The target is an arsenate reductase of the glutaredoxin family.

Target sequence: MTVLAKHKRQLLFIYSCESSFSKEMLAYASAVDKKLQIINICKEKISDTIWLEIAGMLNVTLGELFSPKHSNAEDVGDVTSFDETDWLKLINSKPSLLQVPIVVNADKALRIKEKTDMMNVLDN

Starting binder: NEDGEPVSDPVLEAAMQLAMEFFDEFGKNASEADIERFVGQHAGQPPAVLRRLRIVIRRVRRRRRAK

Here is the predicted structure of the unmutated complex.
Amino acid sequence: MTVLAKHKRQLLFIYSCESSFSKEMLAYASAVDKKLQIINICKEKISDTIWLEIAGMLNVTLGELFSPKHSNAEDVGDVTSFDETDWLKLINSKPSLLQVPIVVNADKALRIKEKTDMMNVLDN
Amino acid sequence: NEDGEPVSDPVLEAAMQLAMEFFDEFGKNASEADIERFVGQHAGQPPAVLRRLRIVIRRVRRRRRAK
Repeated sequence: MTVLAKHKRQLLFIYSCESSFSKEMLAYASAVDKKLQIINICKEKISDTIWLEIAGMLNVTLGELFSPKHSNAEDVGDVTSFDETDWLKLINSKPSLLQVPIVVNADKALRIKEKTDMMNVLDN
Repeated sequence: NEDGEPVSDPVLEAAMQLAMEFFDEFGKNASEADIERFVGQHAGQPPAVLRRLRIVIRRVRRRRRAK
């Protein structure tokens, strides 16, 4: 399990092998001269504590980490009564439903929802 | 860059934006001729931007092809 990057020049880049968008964004991130700590959520687990820290840095709930394109009824069932534990279980069982990439440094986290969001990665 | 200042690198930003447009048009298998044609289509950009654009395109192409 990987801890959060605590060095200003080091970026944690969370992506999914199942998301072509996130793989494309990784190629752009890898083209700049920054050190990347790369996590493929298809293969590696991020601890519950780290997910909570990421959500806090993003100022979102755990549920808000999920892609709005995925139907909750088709993939996850009824989420209206989910507590924090339920969301963490969903993250660990179906990480492909998360909106990726997510980029983290010591001070902040960024969600990359569109190509232009990568400009914020360049400024670090 | 590494010091955490909010100051942007406008040359890199312009080059990256153009590189994204390039790959939307040509894809990861674009040739060197495609790169030079695209650069020529943007001759109004500052030379520093065009120089960086070539570097970024080649780096992204290499990484996308490596898989």

All structures and binding outcomes here come from computational prediction, and none is measured.

## Step 1: N1S

Binder N1 sits in the opening loop and has no lasting contact with the target. Predicted binding after N1S is on par with that of the starting design, which remains the baseline. S1 also stays clear of the target, which probably explains the indifference, although binder L12 loses contact with target V32.

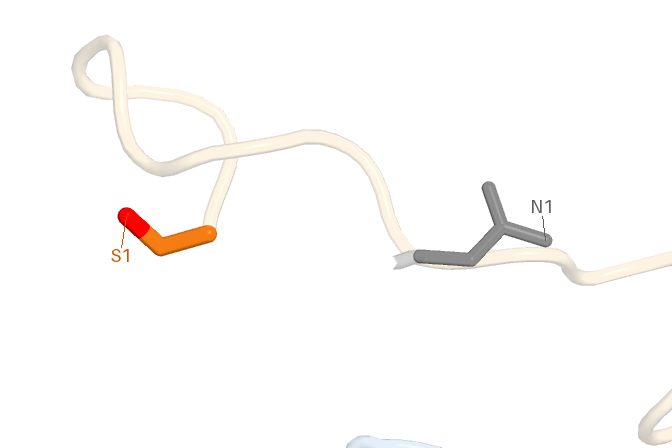
N1S, with the old binder laid onto the new pose, the old side chain gray and the new one orange; target residues, blue in close-ups, are too distant to appear. Each close-up shows one of several predicted models, with close polar atoms joined by dashes; the text counts only contacts that most of the models share.

## Step 2: M16W + V60F

Binder M16, in helix 1, lies against target Y28, M119 and L122, while V60, in helix 3, rests on target A27 and Y28. Computed affinity after M16W + V60F stands far below that of the baseline. The variant has no reliable placement on the target. The aromatic rings may be too bulky for the space around target Y28, though either mutation could be responsible.

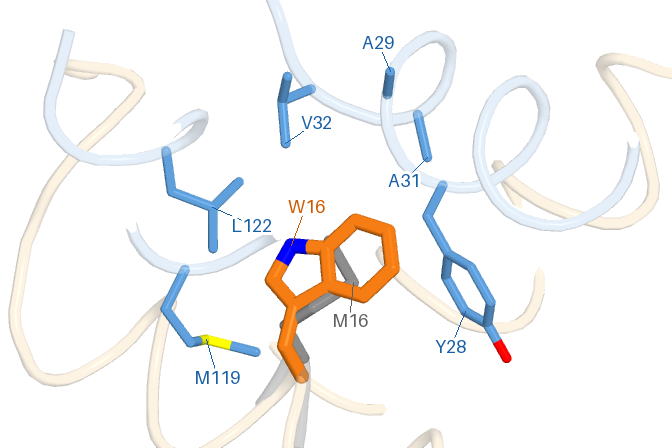
M16W laid onto the earlier pose, near target Y28, V32, M119 and L122.

## Step 3: D9L + R59K

Binder D9, in helix 1, has no stable partner. R59, in helix 3, leans on target A31, hydrogen-bonds to its backbone and forms a salt bridge with target D33. In the modelled complex, D9L + R59K is an affinity-enhancing change, and it becomes the baseline.

L9 meets target L122, while K59 only grazes target S30 and A31. The pose shifts: binder V56 reaches target A31, binder R63 trades target S30 for L26, and binder L12 leaves target V32. New nonpolar contacts or the repositioning may outweigh the lost polar bonds, but the credit cannot be assigned to one mutation.

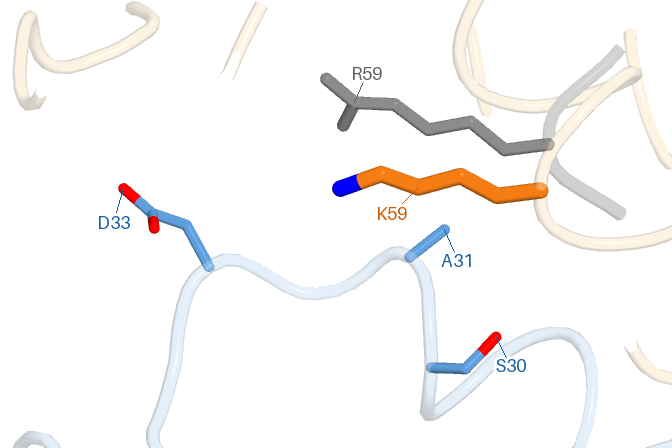
R59K beside target S30, A31 and D33.

## Step 4: V60T

Binder V60 fits against target A27 and Y28. As for V60T, the variant is predicted to bind much more loosely than the baseline, and no dependable pose emerges. Threonine has nearly the shape of valine but swaps a methyl for a hydroxyl, so the likely cost is burying a polar group against a nonpolar surface.

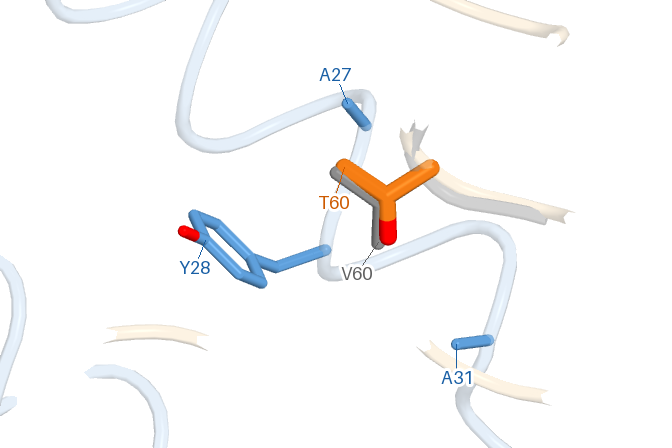
V60T laid onto the earlier pose, with target A27, Y28 and A31.

## Step 5: A19I + R63V

Binder A19, in helix 1, just brushes target Y28, and R63, in helix 3, lies along target L26 and A27. Relative to the baseline, A19I + R63V is expected to bind far worse. Its placement is too uncertain to yield contacts. Isoleucine may crowd target Y28, and both new residues are beta-branched, which helices tend to disfavor.

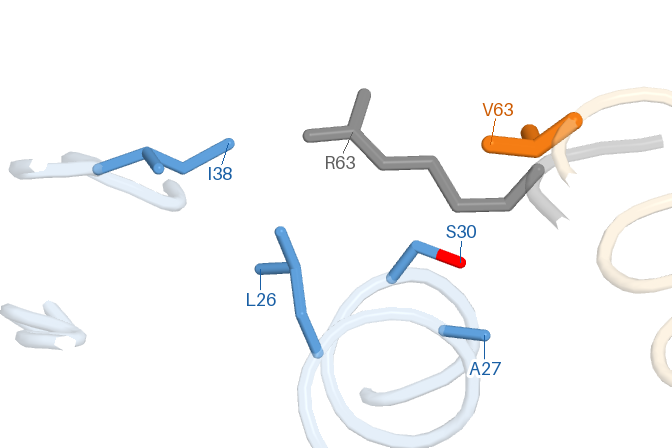
R63V laid onto the earlier pose, with target L26, A27, S30 and I38.

## Step 6: L9R + R63W

Binder L9 touches target L122, and binder R63 touches target L26 and A27. Checked in silico, L9R + R63W looks like a downgrade. R9 forms a salt bridge with target D123, and W63 covers target L26, A27 and S30. These contacts appear favorable and do not explain the decline.

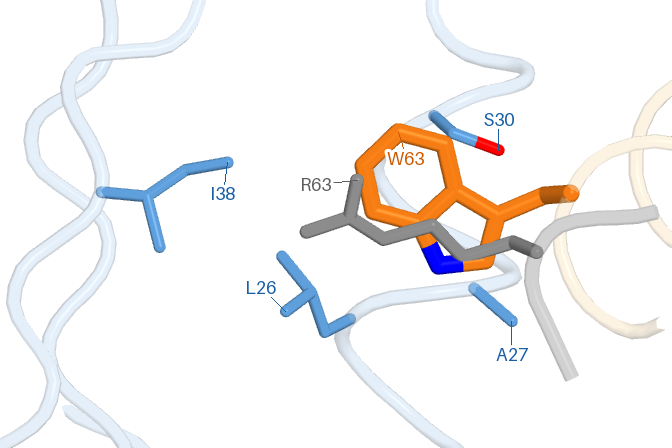
R63W near target L26, A27, S30 and I38.

## Step 7: L12F + R64N

Binder L12, in helix 1, contacts target L122, while R64, in helix 3, lies against target E24 and A27. Predicted binding after L12F + R64N is worse than that of the baseline. F12 spreads over target A31, V32 and L122, but the shorter N64 loses target E24 and scarcely reaches A27. Removing a long, positive side chain beside a glutamate may be the cost, though a poor fit of the ring is also possible.

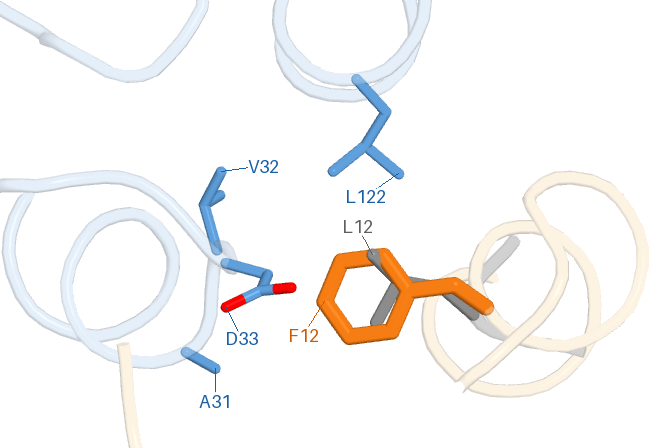
L12F among target A31, V32, D33 and L122.

## Step 8: K67Q

Binder K67 ends the chain in a loop, with no persistent target contact. Computed affinity after K67Q stands above that of the baseline, and the mutation is carried forward.

Q67 settles against target K23 and hydrogen-bonds to its backbone. A neutral amide can probably approach this lysine more easily than another positive charge can. Elsewhere, binder L9 gains contact with target D123, and binder R63 lets go of target L26.

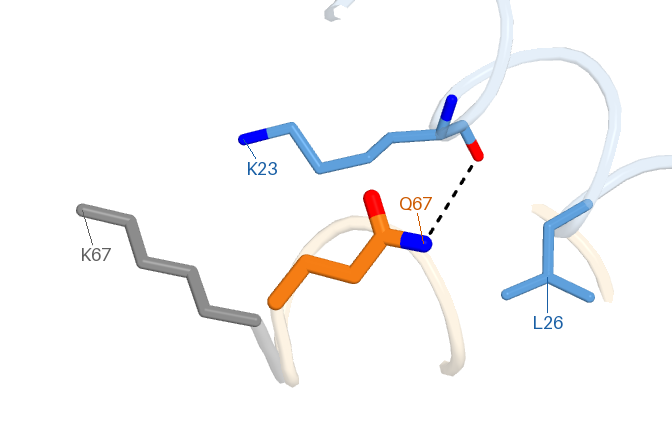
K67Q with target K23 and L26.

## Step 9: A19V + Q67Y

Binder A19 skims target Y28, and binder Q67 holds the backbone of target K23. In the modelled complex, A19V + Q67Y is a strongly affinity-reducing change.

Y67 gives up the hydrogen bond and moves to target L26. V19 presses on target Y28, while binder F23 loses that ring and binder L12 and E13 lose target L122. This suggests that valine props helix 1 away from the target, although the lost bond may contribute too.

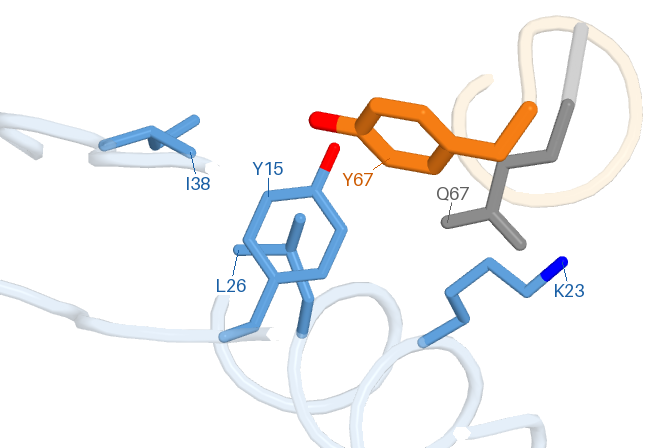
Q67Y near target Y15, K23, L26 and I38.

## Step 10: L9G

Binder L9 rests on target L122 and D123. With L9G, the binder is predicted to hold the target about as tightly as the baseline does, and L9 stays. G9 makes no lasting contact, so the leucine's packing seems dispensable. It is therefore doubtful that this packing accounts for the gain in step 3.

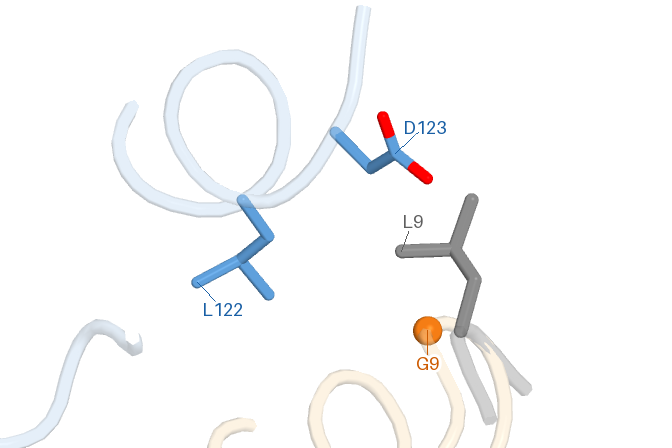
L9G beside target L122 and D123.

## Step 11: R63A

In the current baseline, binder R63 contacts target A27. Relative to that design, R63A is expected to bind about the same, and it is not kept. A63 still reaches target A27, suggesting that the arginine's long, charged end adds little. Binder E13 also comes near the like-charged target D123, with no evident net cost.

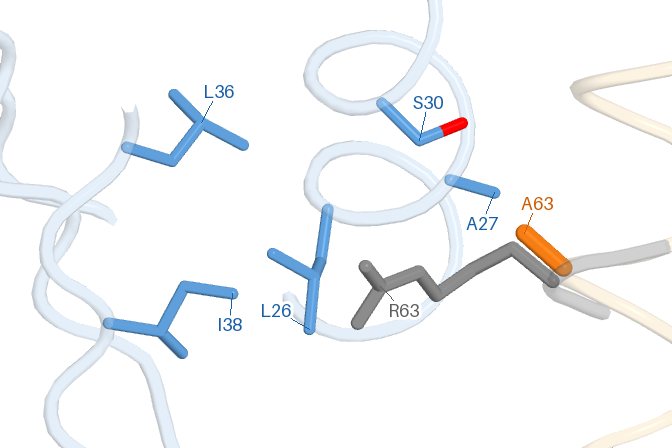
R63A with target L26, A27, S30, L36 and I38.

## Step 12: E2D + R63A

Binder E2, in the opening loop, has no regular target partner, while R63 sits against target A27. Checked in silico, E2D + R63A looks like a wash, leaving the baseline unchanged.

D2 stays free and A63 retains target A27. Binder E13 again nears target D123, and binder R52 loses its hydrogen bond to the backbone of target A31. Since R63A alone fares similarly, E2D appears neutral.

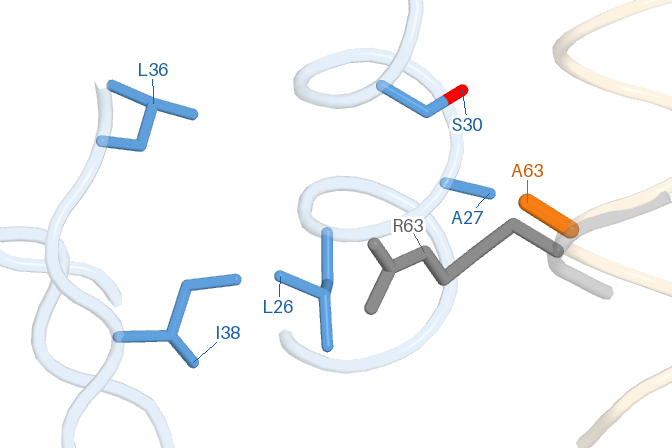
R63A in the E2D + R63A variant, near target L26, A27 and S30.

## Step 13: F23N + K59H

Binder F23, in helix 1, lies against target Y28, and binder K59 now rests on target A31. Predicted binding after F23N + K59H is far worse than that of the baseline.

N23 hydrogen-bonds to target Y28, and H59 touches target S30 and A31. Meanwhile, binder R64 loses target A27, and binder Q67 loses its bond to target K23. A polar link may be a poor substitute for contact between aromatic rings, but K59H could share the blame.

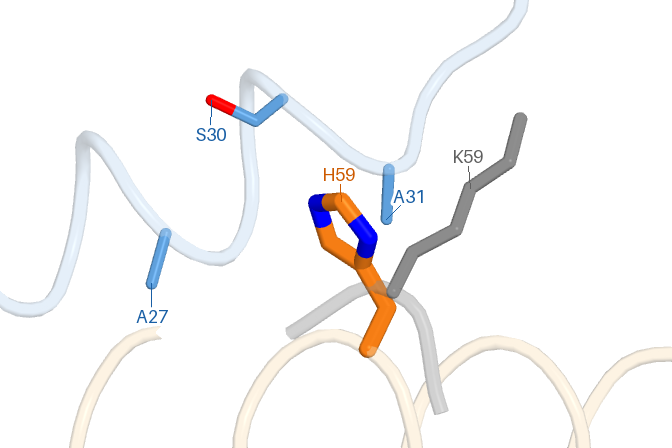
K59H beside target A27, S30 and A31.

## Step 14: E2D + A19V

Binder E2 is off the interface, and A19 makes only glancing contact with target Y28. Computed affinity after E2D + A19V stands far below that of the baseline.

D2 remains unengaged. V19 bears on target Y28, and once more binder F23 loses that ring and binder L12 loses target L122. Because E2D looks harmless in step 12, A19V is the likely cause. Extra bulk here seems to displace neighboring contacts, consistent with steps 5 and 9.

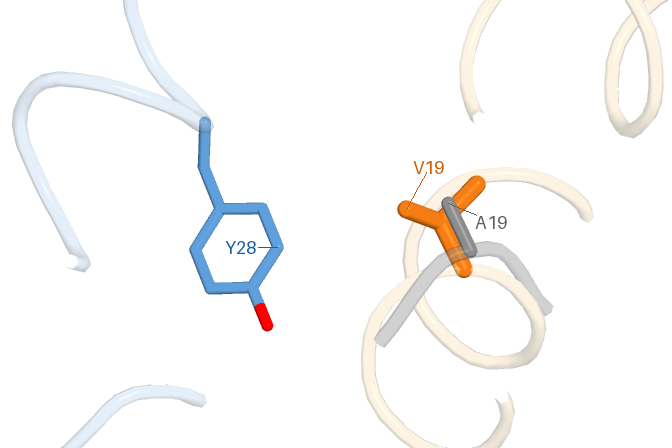
A19V next to target Y28.

## Step 15: F23V

The ring of binder F23 meets target Y28. For the modelled complex, F23V reduces affinity sharply, and the binder finds no convincing position. Valine is nonpolar but short and branched, so hydrophobicity alone seems insufficient. Together with step 13, this points to a need for phenylalanine's reach and flat shape.

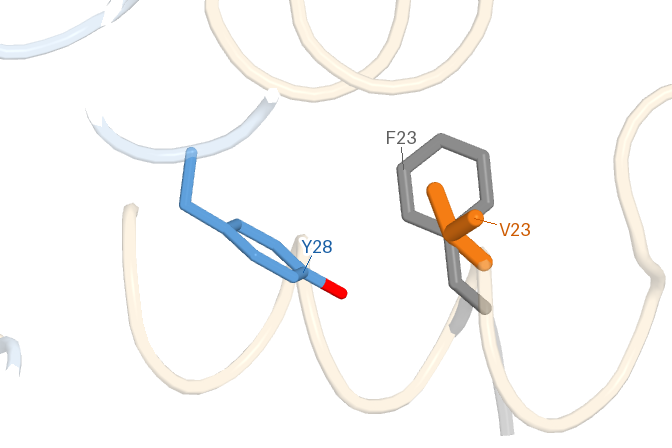
F23V laid onto the earlier pose, beside target Y28.

## Step 16: M20Y + F23Y

Binder M20, in helix 1, nestles among target Y28, K115 and M118, with binder F23 also against Y28. As for M20Y + F23Y, the prediction is much looser binding than the baseline's.

Y20 contacts target Y28, K115 and M119 and hydrogen-bonds to the K115 backbone, but Y23 hardly reaches Y28. Binder R63 gains target L26, and binder L9 loses target D123. A rigid ring at 20 may push its neighbor aside, or the hydroxyl at 23 may fit poorly; the pair leaves this unresolved.

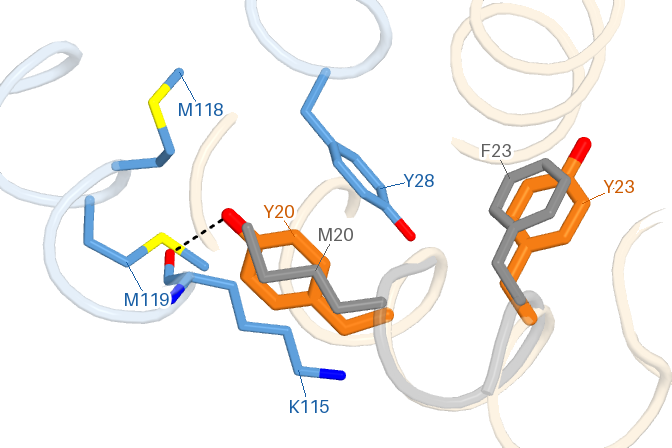
M20Y + F23Y with target Y28, K115, M118 and M119.

## Step 17: L9N

Binder L9 lies over target L122 and D123. Relative to the baseline, L9N is expected to bind about equally, so it is not adopted. N9 finds no stable partner, and binder R52 loses its bond to the backbone of target A31. As with glycine, the result suggests that packing from position 9 matters little.

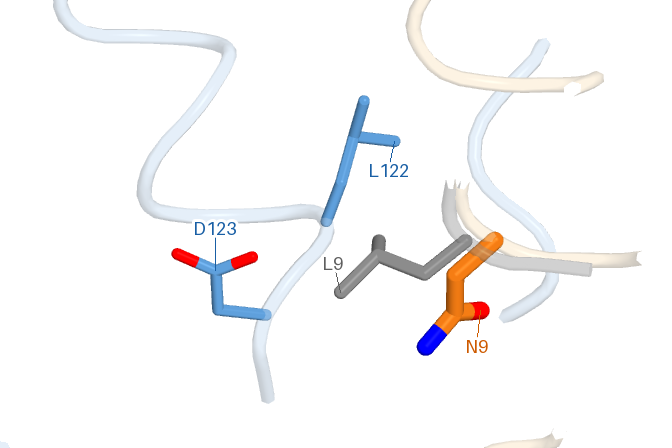
L9N near target L122 and D123.

## Step 18: L12K

Binder L12 makes nonpolar contact with target L122. Checked in silico, L12K looks like an upgrade, and it joins the baseline.

K12 keeps that contact and adds a hydrogen bond to the backbone of target L122, while binder Q17 comes to rest on target M119. Lysine probably suits this spot because its carbon chain can lie along the leucine while its amino group reaches a backbone carbonyl.

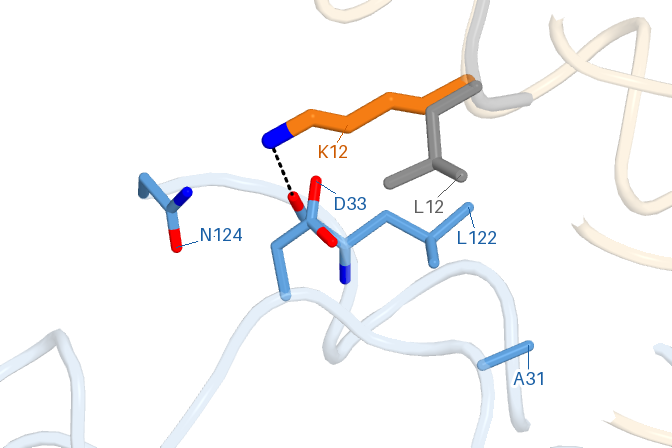
L12K with target A31, D33, L122 and N124.

## Step 19: M16G

Binder M16 spans target Y28, M119 and L122. Predicted binding after M16G is far worse than that of the baseline, with no trustworthy arrangement of the complex. Glycine probably leaves a gap in the hydrophobic center of the interface and may also loosen helix 1.

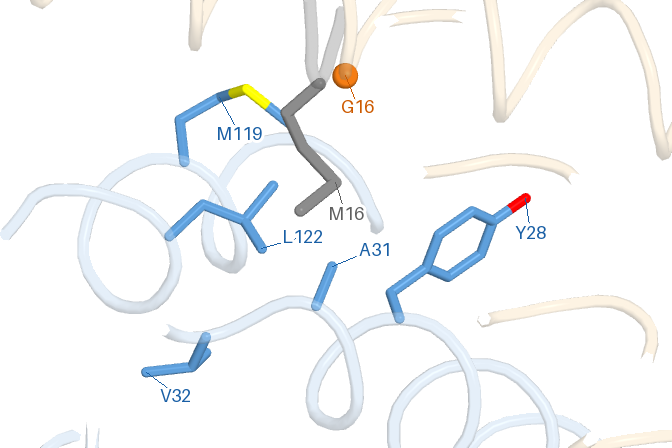
M16G laid onto the earlier pose, near target Y28, V32, M119 and L122.

## Final design

The best design overall carries D9L + L12K + R59K + K67Q. It is predicted to bind far better than the start, and its interface is modelled with confidence.

Final sequence: NEDGEPVSLPVKEAAMQLAMEFFDEFGKNASEADIERFVGQHAGQPPAVLRRLRIVIRKVRRRRRAQ

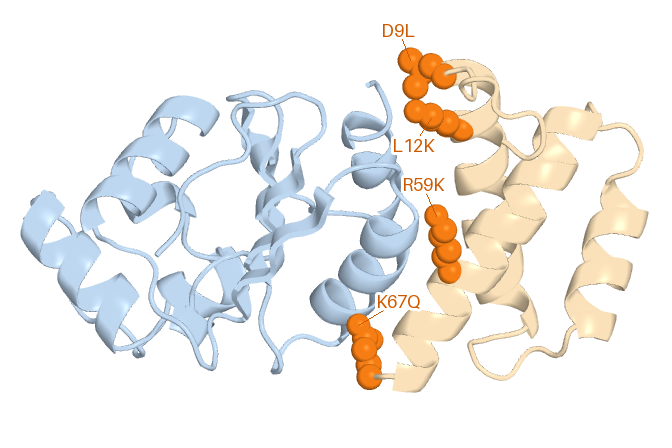
The whole final complex, with the target pale blue, the binder pale orange and the side chains that differ from the start as orange spheres.

## What this target wants

The predictions favor a closely fitted nonpolar core around target A27, Y28, M119 and L122, supplied by binder M16, M20, F23 and V60. Single mutations support a long hydrophobic side chain at 16, an aromatic ring at 23 and a nonpolar group at 60. Paired mutations give less direct support for flexible methionine at 20 and small alanine at 19.

At the edges, they favor side chains that hydrogen-bond to the target backbone: binder K12 to target L122, and binder Q67 to target K23. The final model also pairs binder D24 with target K115 and gathers binder R52, V56 and K59 around target A31, though none of these is tested alone. Binder positions 9 and 63 accept smaller residues.

The predictions argue against shrinking the core side chains, making them polar, or crowding target Y28 with larger ones. A new hydrogen bond does not rescue a variant whose fit around that tyrosine is disturbed.